Target, an immunity 53 family protein from Deinococcus (possibly one domain of it): MTYQKVGLQEMLASADPFVWLQGWFYAMCDGDWEHGFGPQITTLDNPGWHFDVDLNETGLGNISFDTVFVERTEHDWIRCEISQSHFHAYGGPVNLTEMLTKFREWARPYLEVREYSNIYSNGDEE

Starting design, a 66-residue minibinder: MKFGRVAIERRLNEEGSPYLPGGKVQINVIFFPKDTNEKSEVVPAIVKSEKEIPELREELKELIKQ

The two are predicted to dock like this:
Amino acid sequence: MTYQKVGLQEMLASADPFVWLQGWFYAMCDGDWEHGFGPQITTLDNPGWHFDVDLNETGLGNISFDTVFVERTEHDWIRCEISQSHFHAYGGPVNLTEMLTKFREWARPYLEVREYSNIYSNGDEE
Amino acid sequence: MKFGRVAIERRLNEEGSPYLPGGKVQINVIFFPKDTNEKSEVVPAIVKSEKEIPELREELKELIKQ
Repeated sequence: MTYQKVGLQEMLASADPFVWLQGWFYAMCDGDWEHGFGPQITTLDNPGWHFDVDLNETGLGNISFDTVFVERTEHDWIRCEISQSHFHAYGGPVNLTEMLTKFREWARPYLEVREYSNIYSNGDEE
Repeated sequence: MKFGRVAIERRLNEEGSPYLPGGKVQINVIFFPKDTNEKSEVVPAIVKSEKEIPELREELKELIKQ
């Protein structure tokens, strides 16, 4: 038995990259992947943000990404790169939305919505 | 110089805390090359007191200017 992913289409249609990221994560969930993978957001001491996605098992591992490095001010900057099979975005304290937008623009064309597998389908169902 | 920017991030333990015994924290230092064909370089698992972090940040900024 597969389960319906309620609300997914609305999240993926959102102009808000944080709402889109929620949709991307949910679309990727299949009952197994999300127990070992998923995006992480942490802070930098500068101050700033770090967004990190392990690209293994995502379908994005072979998709090229041209490194982005834009410096505007001490607190307004962004760096995005792929290294060691991770998508990394770093930025200043005002740059989290911009960082998530870079991931969305790159990843969105390759998203394929997964279905949950029913891991108990072979049980004693009568 | 090779690098255009440096960042410091706190390493979090399983409880979500960067703190170690004795008032120490564990950090990573990340160097971003000016050349976008080169990847960032990470110096992981550096142990510092909270007092040392601001001084280190300023030293690293000066280092990458040279």

The site spans target strand residues, including T42, L44, H50, F69, E71, W77, R79, E81 and Y90, and the loop residues D45, N46, T67 and E74. The binder meets it with strands 1 and 3, the loop after strand 3, and its helix. Every structure and outcome here is a prediction; nothing has been measured.

Each trial mutates the working design, the best binder so far, and is ranked against it. Target residues are marked as such; all others are the binder's.

Problem: Trial 1 puts R5V+I8Q into strand 1. How does it rank?

Solution: Far worse. R5 forms a salt bridge with target E71, hydrogen-bonds to the backbone of target T73 and E74, and lies against target W77. Short, uncharged valine does none of this. Q8 reaches target T42 but loses I8's backbone bonds to target D45 and N46. Either loss could unseat the strand.

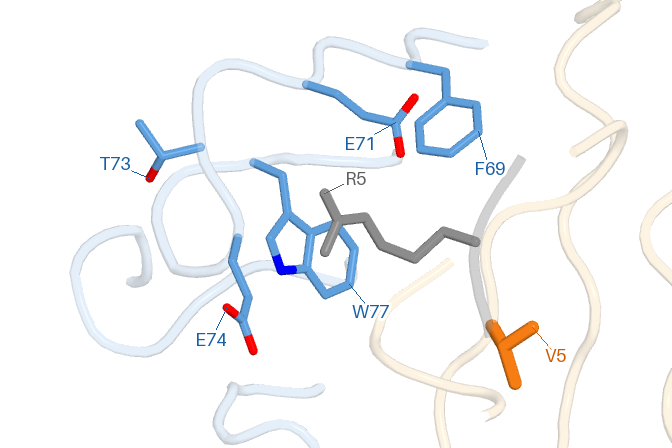
R5V near target E71, T73, E74 and W77, with the old side chain gray, the new one orange and target residues blue. These views use one predicted model apiece and draw its polar contacts as dashes; the text goes by what most predictions agree on, which may be fewer bonds.

Problem: What follows from A7S+E9R+P33G+S40T in trial 2?

Solution: The variant ranks far worse, with no reliable placement on the target. Reversing the charge of E9, which bonds to target H50, or loosening the backbone at P33, which bonds to target R79, might be responsible.

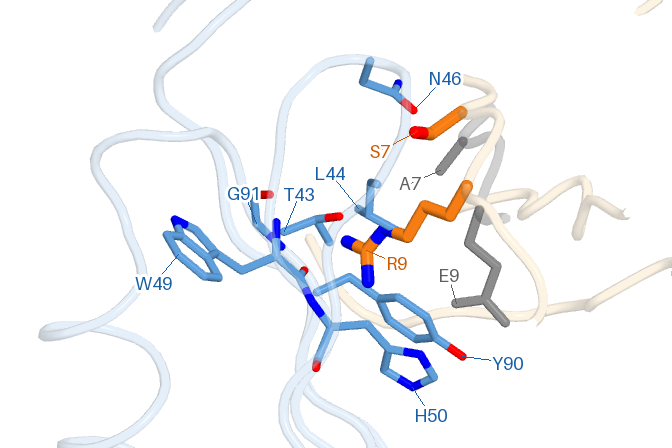
E9R and A7S overlaid on the earlier pose, near target L44, N46 and H50.

Problem: Trial 3 tries I30H+T36Y+S40K+K61Y. Where does it land?

Solution: It too ranks far worse and has no dependable pose. The mutations disturb I30's packing on target Y90, the loop's contacts with target T67 and E81, and K61's salt bridge to target E74. Their effects cannot be separated.

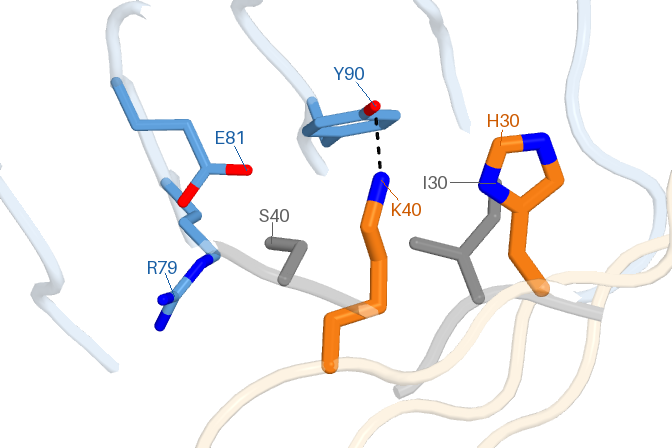
S40K and I30H near target R79, E81 and Y90.

Problem: How does strand 1 take E9D+R10L in trial 4?

Solution: The rank is essentially unchanged, and the working design stays. The shorter D9 loses the bond to target H50, and L10 gives up the salt bridge to target D45. Meanwhile, helix residues I53 and R57 settle against target D45 and N46, perhaps compensating.

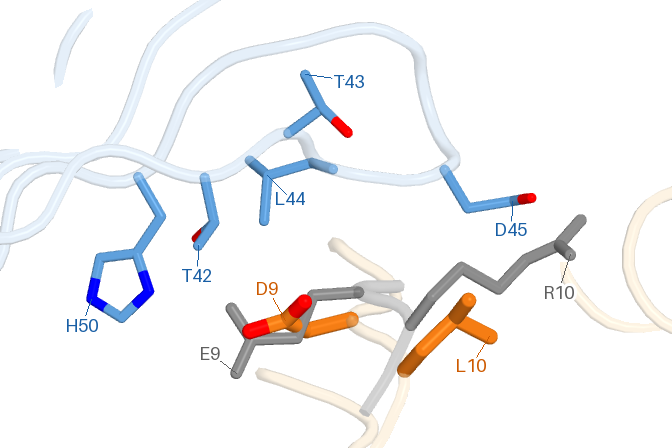
E9D and R10L near target L44, D45 and H50.

Problem: What does trial 5 do with E9Q+F32V?

Solution: It ranks better and becomes the working design. Neutral Q9 keeps the bond to target H50 and adds one to target T42. In strand 3, the smaller V32 retains target F69 and R79 but leaves target W77 and Y90. I53 and R57 gain the same contacts as in trial 4. Glutamine's extra bond may help, though neither mutation is tested alone.

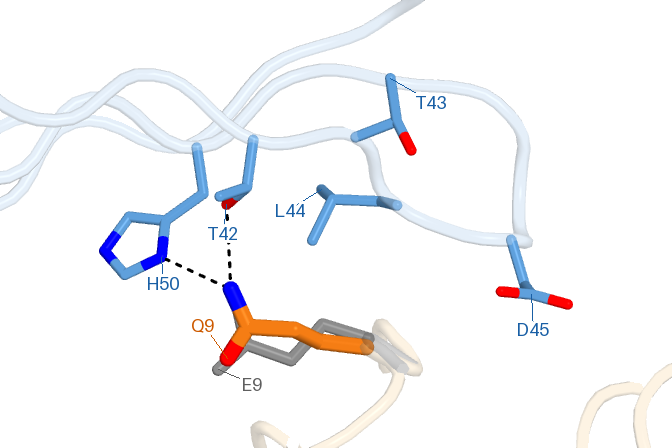
E9Q near target T42, L44 and H50.

Problem: Trial 6 introduces V32F+K39P. What happens?

Solution: This pair ranks far worse. F32 contacts target W77 and Y90 instead of target F69 and R79. In the loop, proline cannot supply K39's hydrogen bond to the backbone of target I82. Strand 1 also loses bonds to target N46 and T73, suggesting that the whole binder shifts.

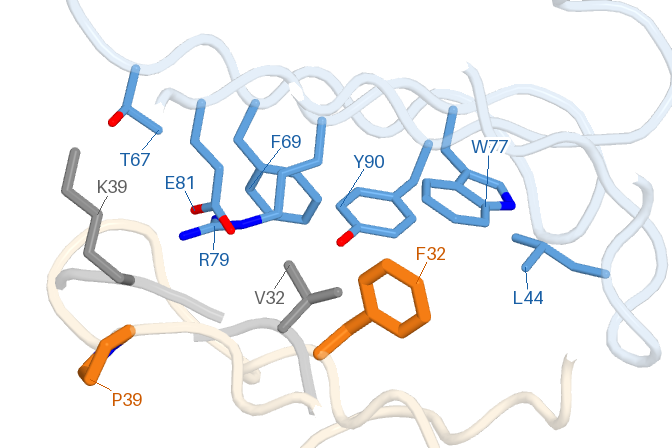
V32F and K39P near target F69, W77, R79 and Y90.

Problem: How does I30T+I53A fare in trial 7?

Solution: It ranks worse. T30 still meets target Y90, while A53 hardly reaches target D45. Both mutations shrink a hydrophobic side chain, which may weaken packing at the interface or within the binder.

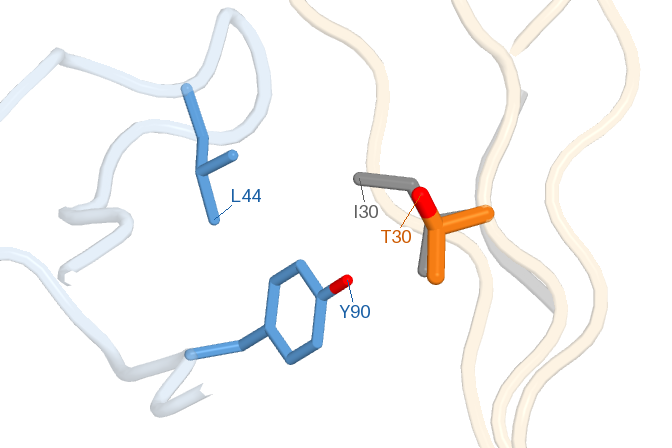
I30T near target L44 and Y90.

Problem: And I30H+P33M, in trial 8?

Solution: The variant ranks far worse. H30 adds a hydrogen bond to target Y90 and contact with target H50, but M33 loses proline's packing on target R79, and V32 leaves target F69. The new bond may not repay a displaced strand 3.

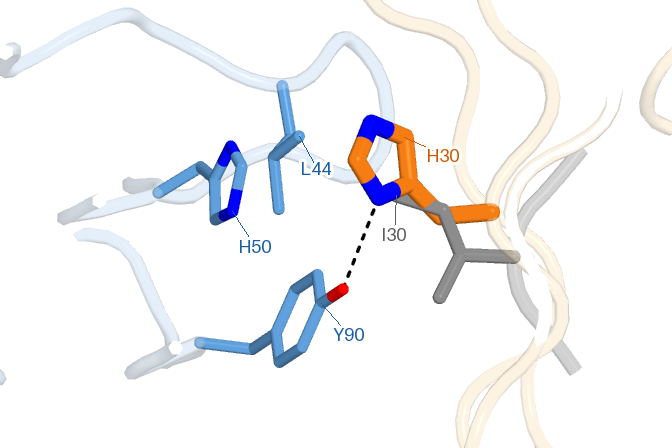
I30H near target L44, H50 and Y90.

Problem: Where does trial 9, I30M+E38D, rank?

Solution: Far worse than the working design. M30 reaches target L44 as well as Y90, and D38 keeps the backbone bond to target R79. The losses lie elsewhere: R10, I53 and R57 all give up contacts with target D45, possibly because the longer methionine tilts the binder.

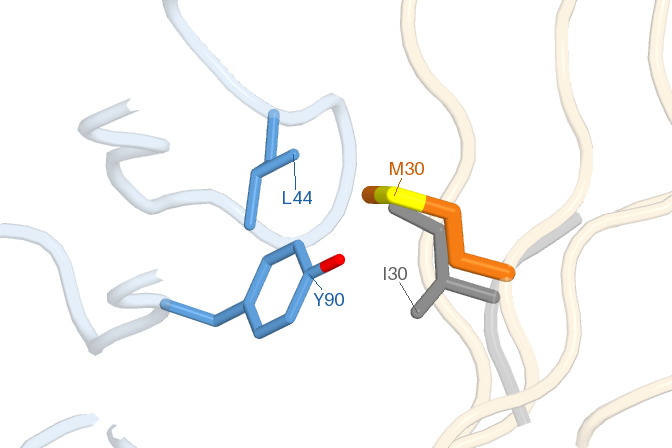
I30M near target L44 and Y90.

Problem: Trial 10 combines A7Q+R10T+V32H+I53N. What results?

Solution: It ranks far worse, and no trustworthy pose emerges. Three nonpolar side chains turn polar, including V32 against target F69, and the charge pairing with target D45 is removed. Any of these could contribute.

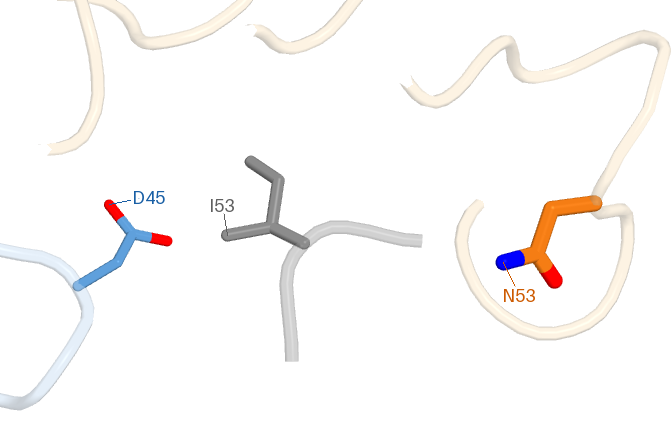
I53N overlaid on the earlier pose, near target D45.

Problem: What comes of I8V+Q9D+R10L+K39R in trial 11?

Solution: The design ranks worse. V8 preserves isoleucine's contacts, but D9 drops the bonds to target T42 and H50, and L10 leaves target D45. R39 gains a bond to target T67 yet approaches target R79, where like charges may repel.

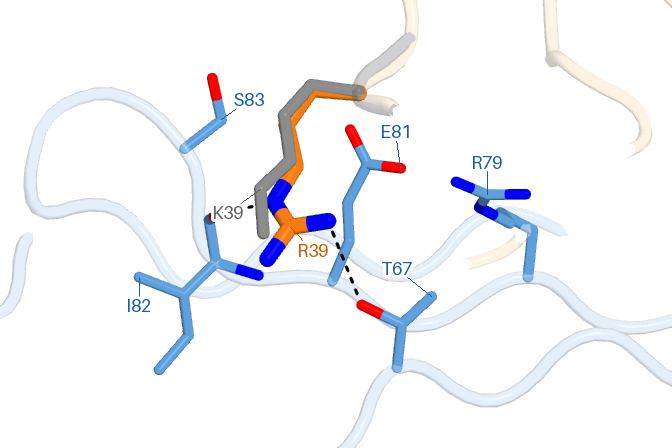
K39R near target T67, R79, E81 and I82.

Problem: How does trial 12, A7R+V32D+P33L+E38M, compare?

Solution: It ranks far worse, with its position on the target uncertain. Arginine may crowd target L44 and N46, and aspartate would pay to shed water beside the ring of target F69.

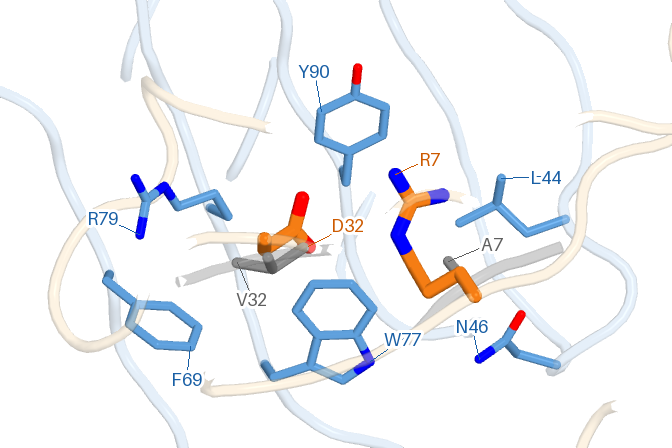
A7R and V32D overlaid on the earlier pose, near target L44, N46, F69 and R79.

Problem: Trial 13 makes I8Q+E38W+I53S+R57T. What is the outcome?

Solution: Again the rank is far worse and the pose unreliable. I8, I53 and R57 all contact target D45, so replacing them together plausibly undermines the grip on that loop.

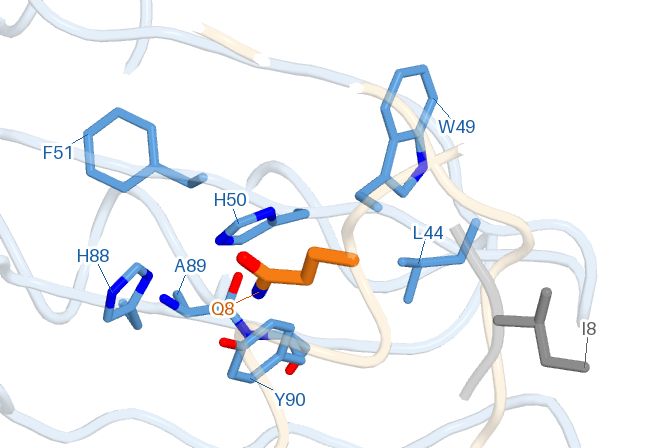
I8Q overlaid on the earlier pose, near target L44, H50 and Y90.

Problem: What does R5N+A7H do to the design in trial 14?

Solution: It ranks far worse. H7 gains packing on target L44, N46 and W77, plus a hydrogen bond to target N46. N5, however, only grazes target E71. As in trial 1, losing arginine's charge and reach is a likely cost.

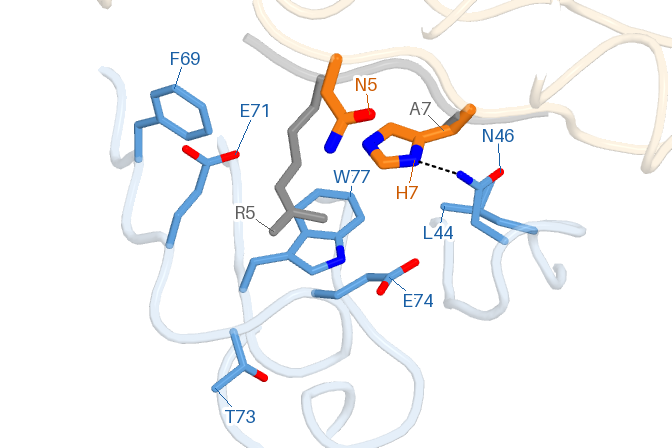
R5N and A7H near target L44, N46, E71 and W77.

Problem: Trial 15 brings G4R+I30L. How does it place?

Solution: It ranks about level, so the working design is kept. R4 packs against target F69 and pairs with target E71, but R5 loses its bond to target T73, perhaps offsetting the gain. L30 maintains the contact with target Y90.

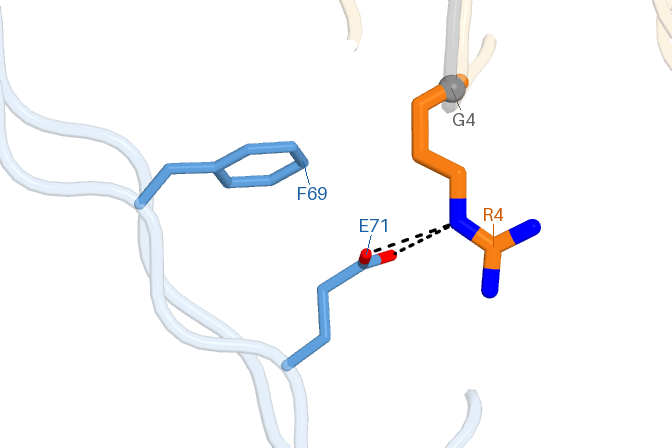
G4R near target F69 and E71.

Problem: What about R5Y+E38R in trial 16?

Solution: This variant ranks worse. Y5 lies against target F69, E71, E74 and W77 and still bonds to target T73, but cannot form a salt bridge. R38 keeps the backbone bond to target R79. Broad aromatic packing seems not to replace the charge, though R38 may share the blame.

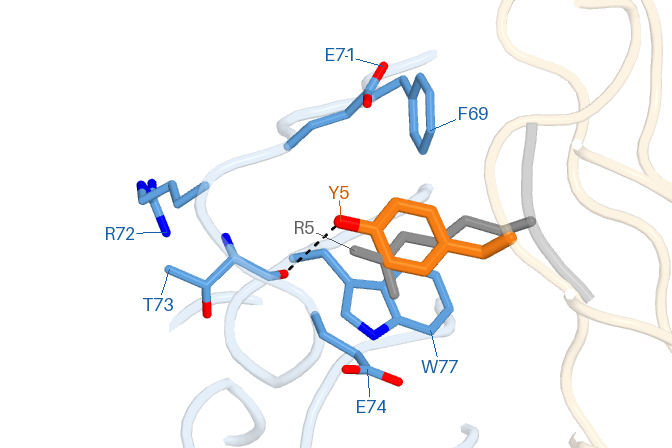
R5Y near target F69, E71, T73, E74 and W77.

Problem: How does K34S+E38Y+K39P+P54V fare in trial 17?

Solution: It ranks worse. Contacts at positions 34, 38 and 54 hardly change. P39 loses the bond to target I82 and most contact with target S83, so proline is a suspect, as in trial 6.

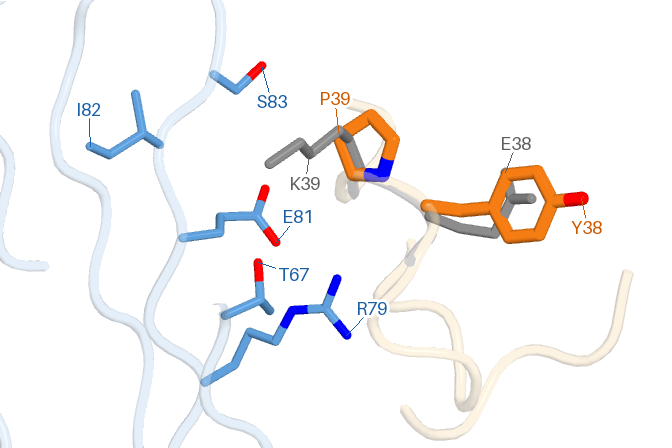
K39P and E38Y near target R79, E81, I82 and S83.

Problem: Trial 18 applies Q9E+V32F+K34E+R57Y. Where does it rank?

Solution: Better, and it becomes the working design. On the helix, Y57 packs against target N46 and hydrogen-bonds to target N46 and E74. F32 spans target F69, W77, R79 and Y90, which suggests that phenylalanine alone was not the trouble in trial 6. E9 bonds only to target H50, and E34 merely brushes target F69.

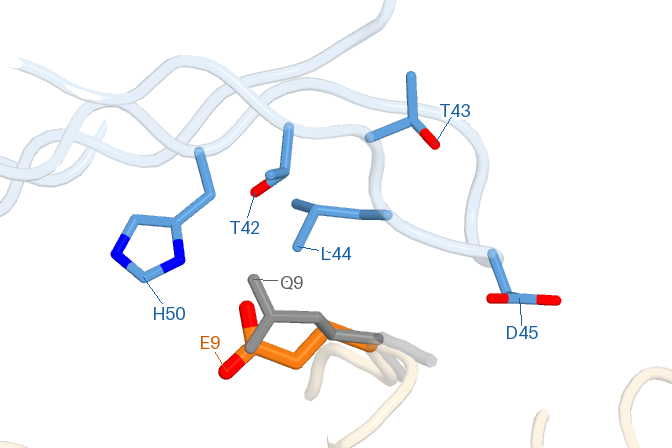
Q9E near target T42, L44 and H50.

The best design overall is that of trial 18: MKFGRVAIERRLNEEGSPYLPGGKVQINVIFFPEDTNEKSEVVPAIVKSEKEIPELYEELKELIKQ

It ranks far better than the start, with a confidently predicted interface. Because positions 9 and 32 have reverted, the net change is K34E+R57Y. Tyrosine's new bonds are the more visible explanation, but the two mutations are never separated.

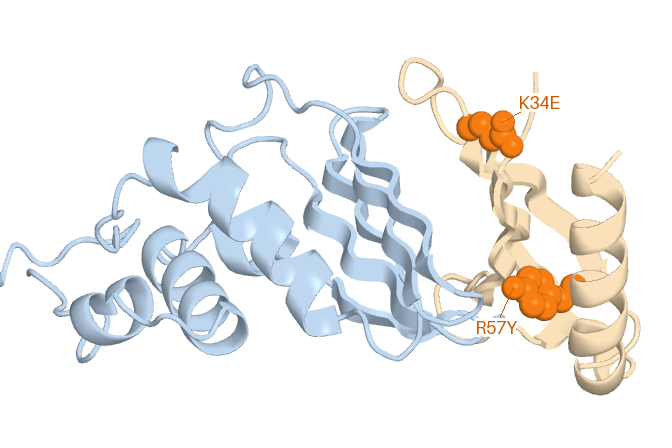
The final complex, with the target pale blue, the binder pale orange and side chains that differ from the start as orange spheres.

What does this target want? Mutations always came in groups, so each preference is an inference. In strand 1, the predictions favor arginine at 5 for target E71 and W77, a small alanine at 7, and isoleucine at 8, with its backbone bonded to target D45 and N46. Glutamate or glutamine at 9 reaches target H50, while R10's salt bridge appears less essential.

In strand 3, they favor isoleucine or leucine at 30 against target Y90, phenylalanine or valine at 32 against target F69 and R79, and proline at 33. Beyond it, they favor E34 in company with Y57, and loop residues E38, K39 and S40 bonded to target R79, I82 and E81, respectively. On the helix, I53 covers target D45 and Y57 links target N46 and E74.

The predictions argue against replacing R5, enlarging A7, putting polar residues at 8, 30, 32 or 53, methionine at 30, or proline at 39. New contacts generally fail to improve the rank when they come at the expense of these anchors.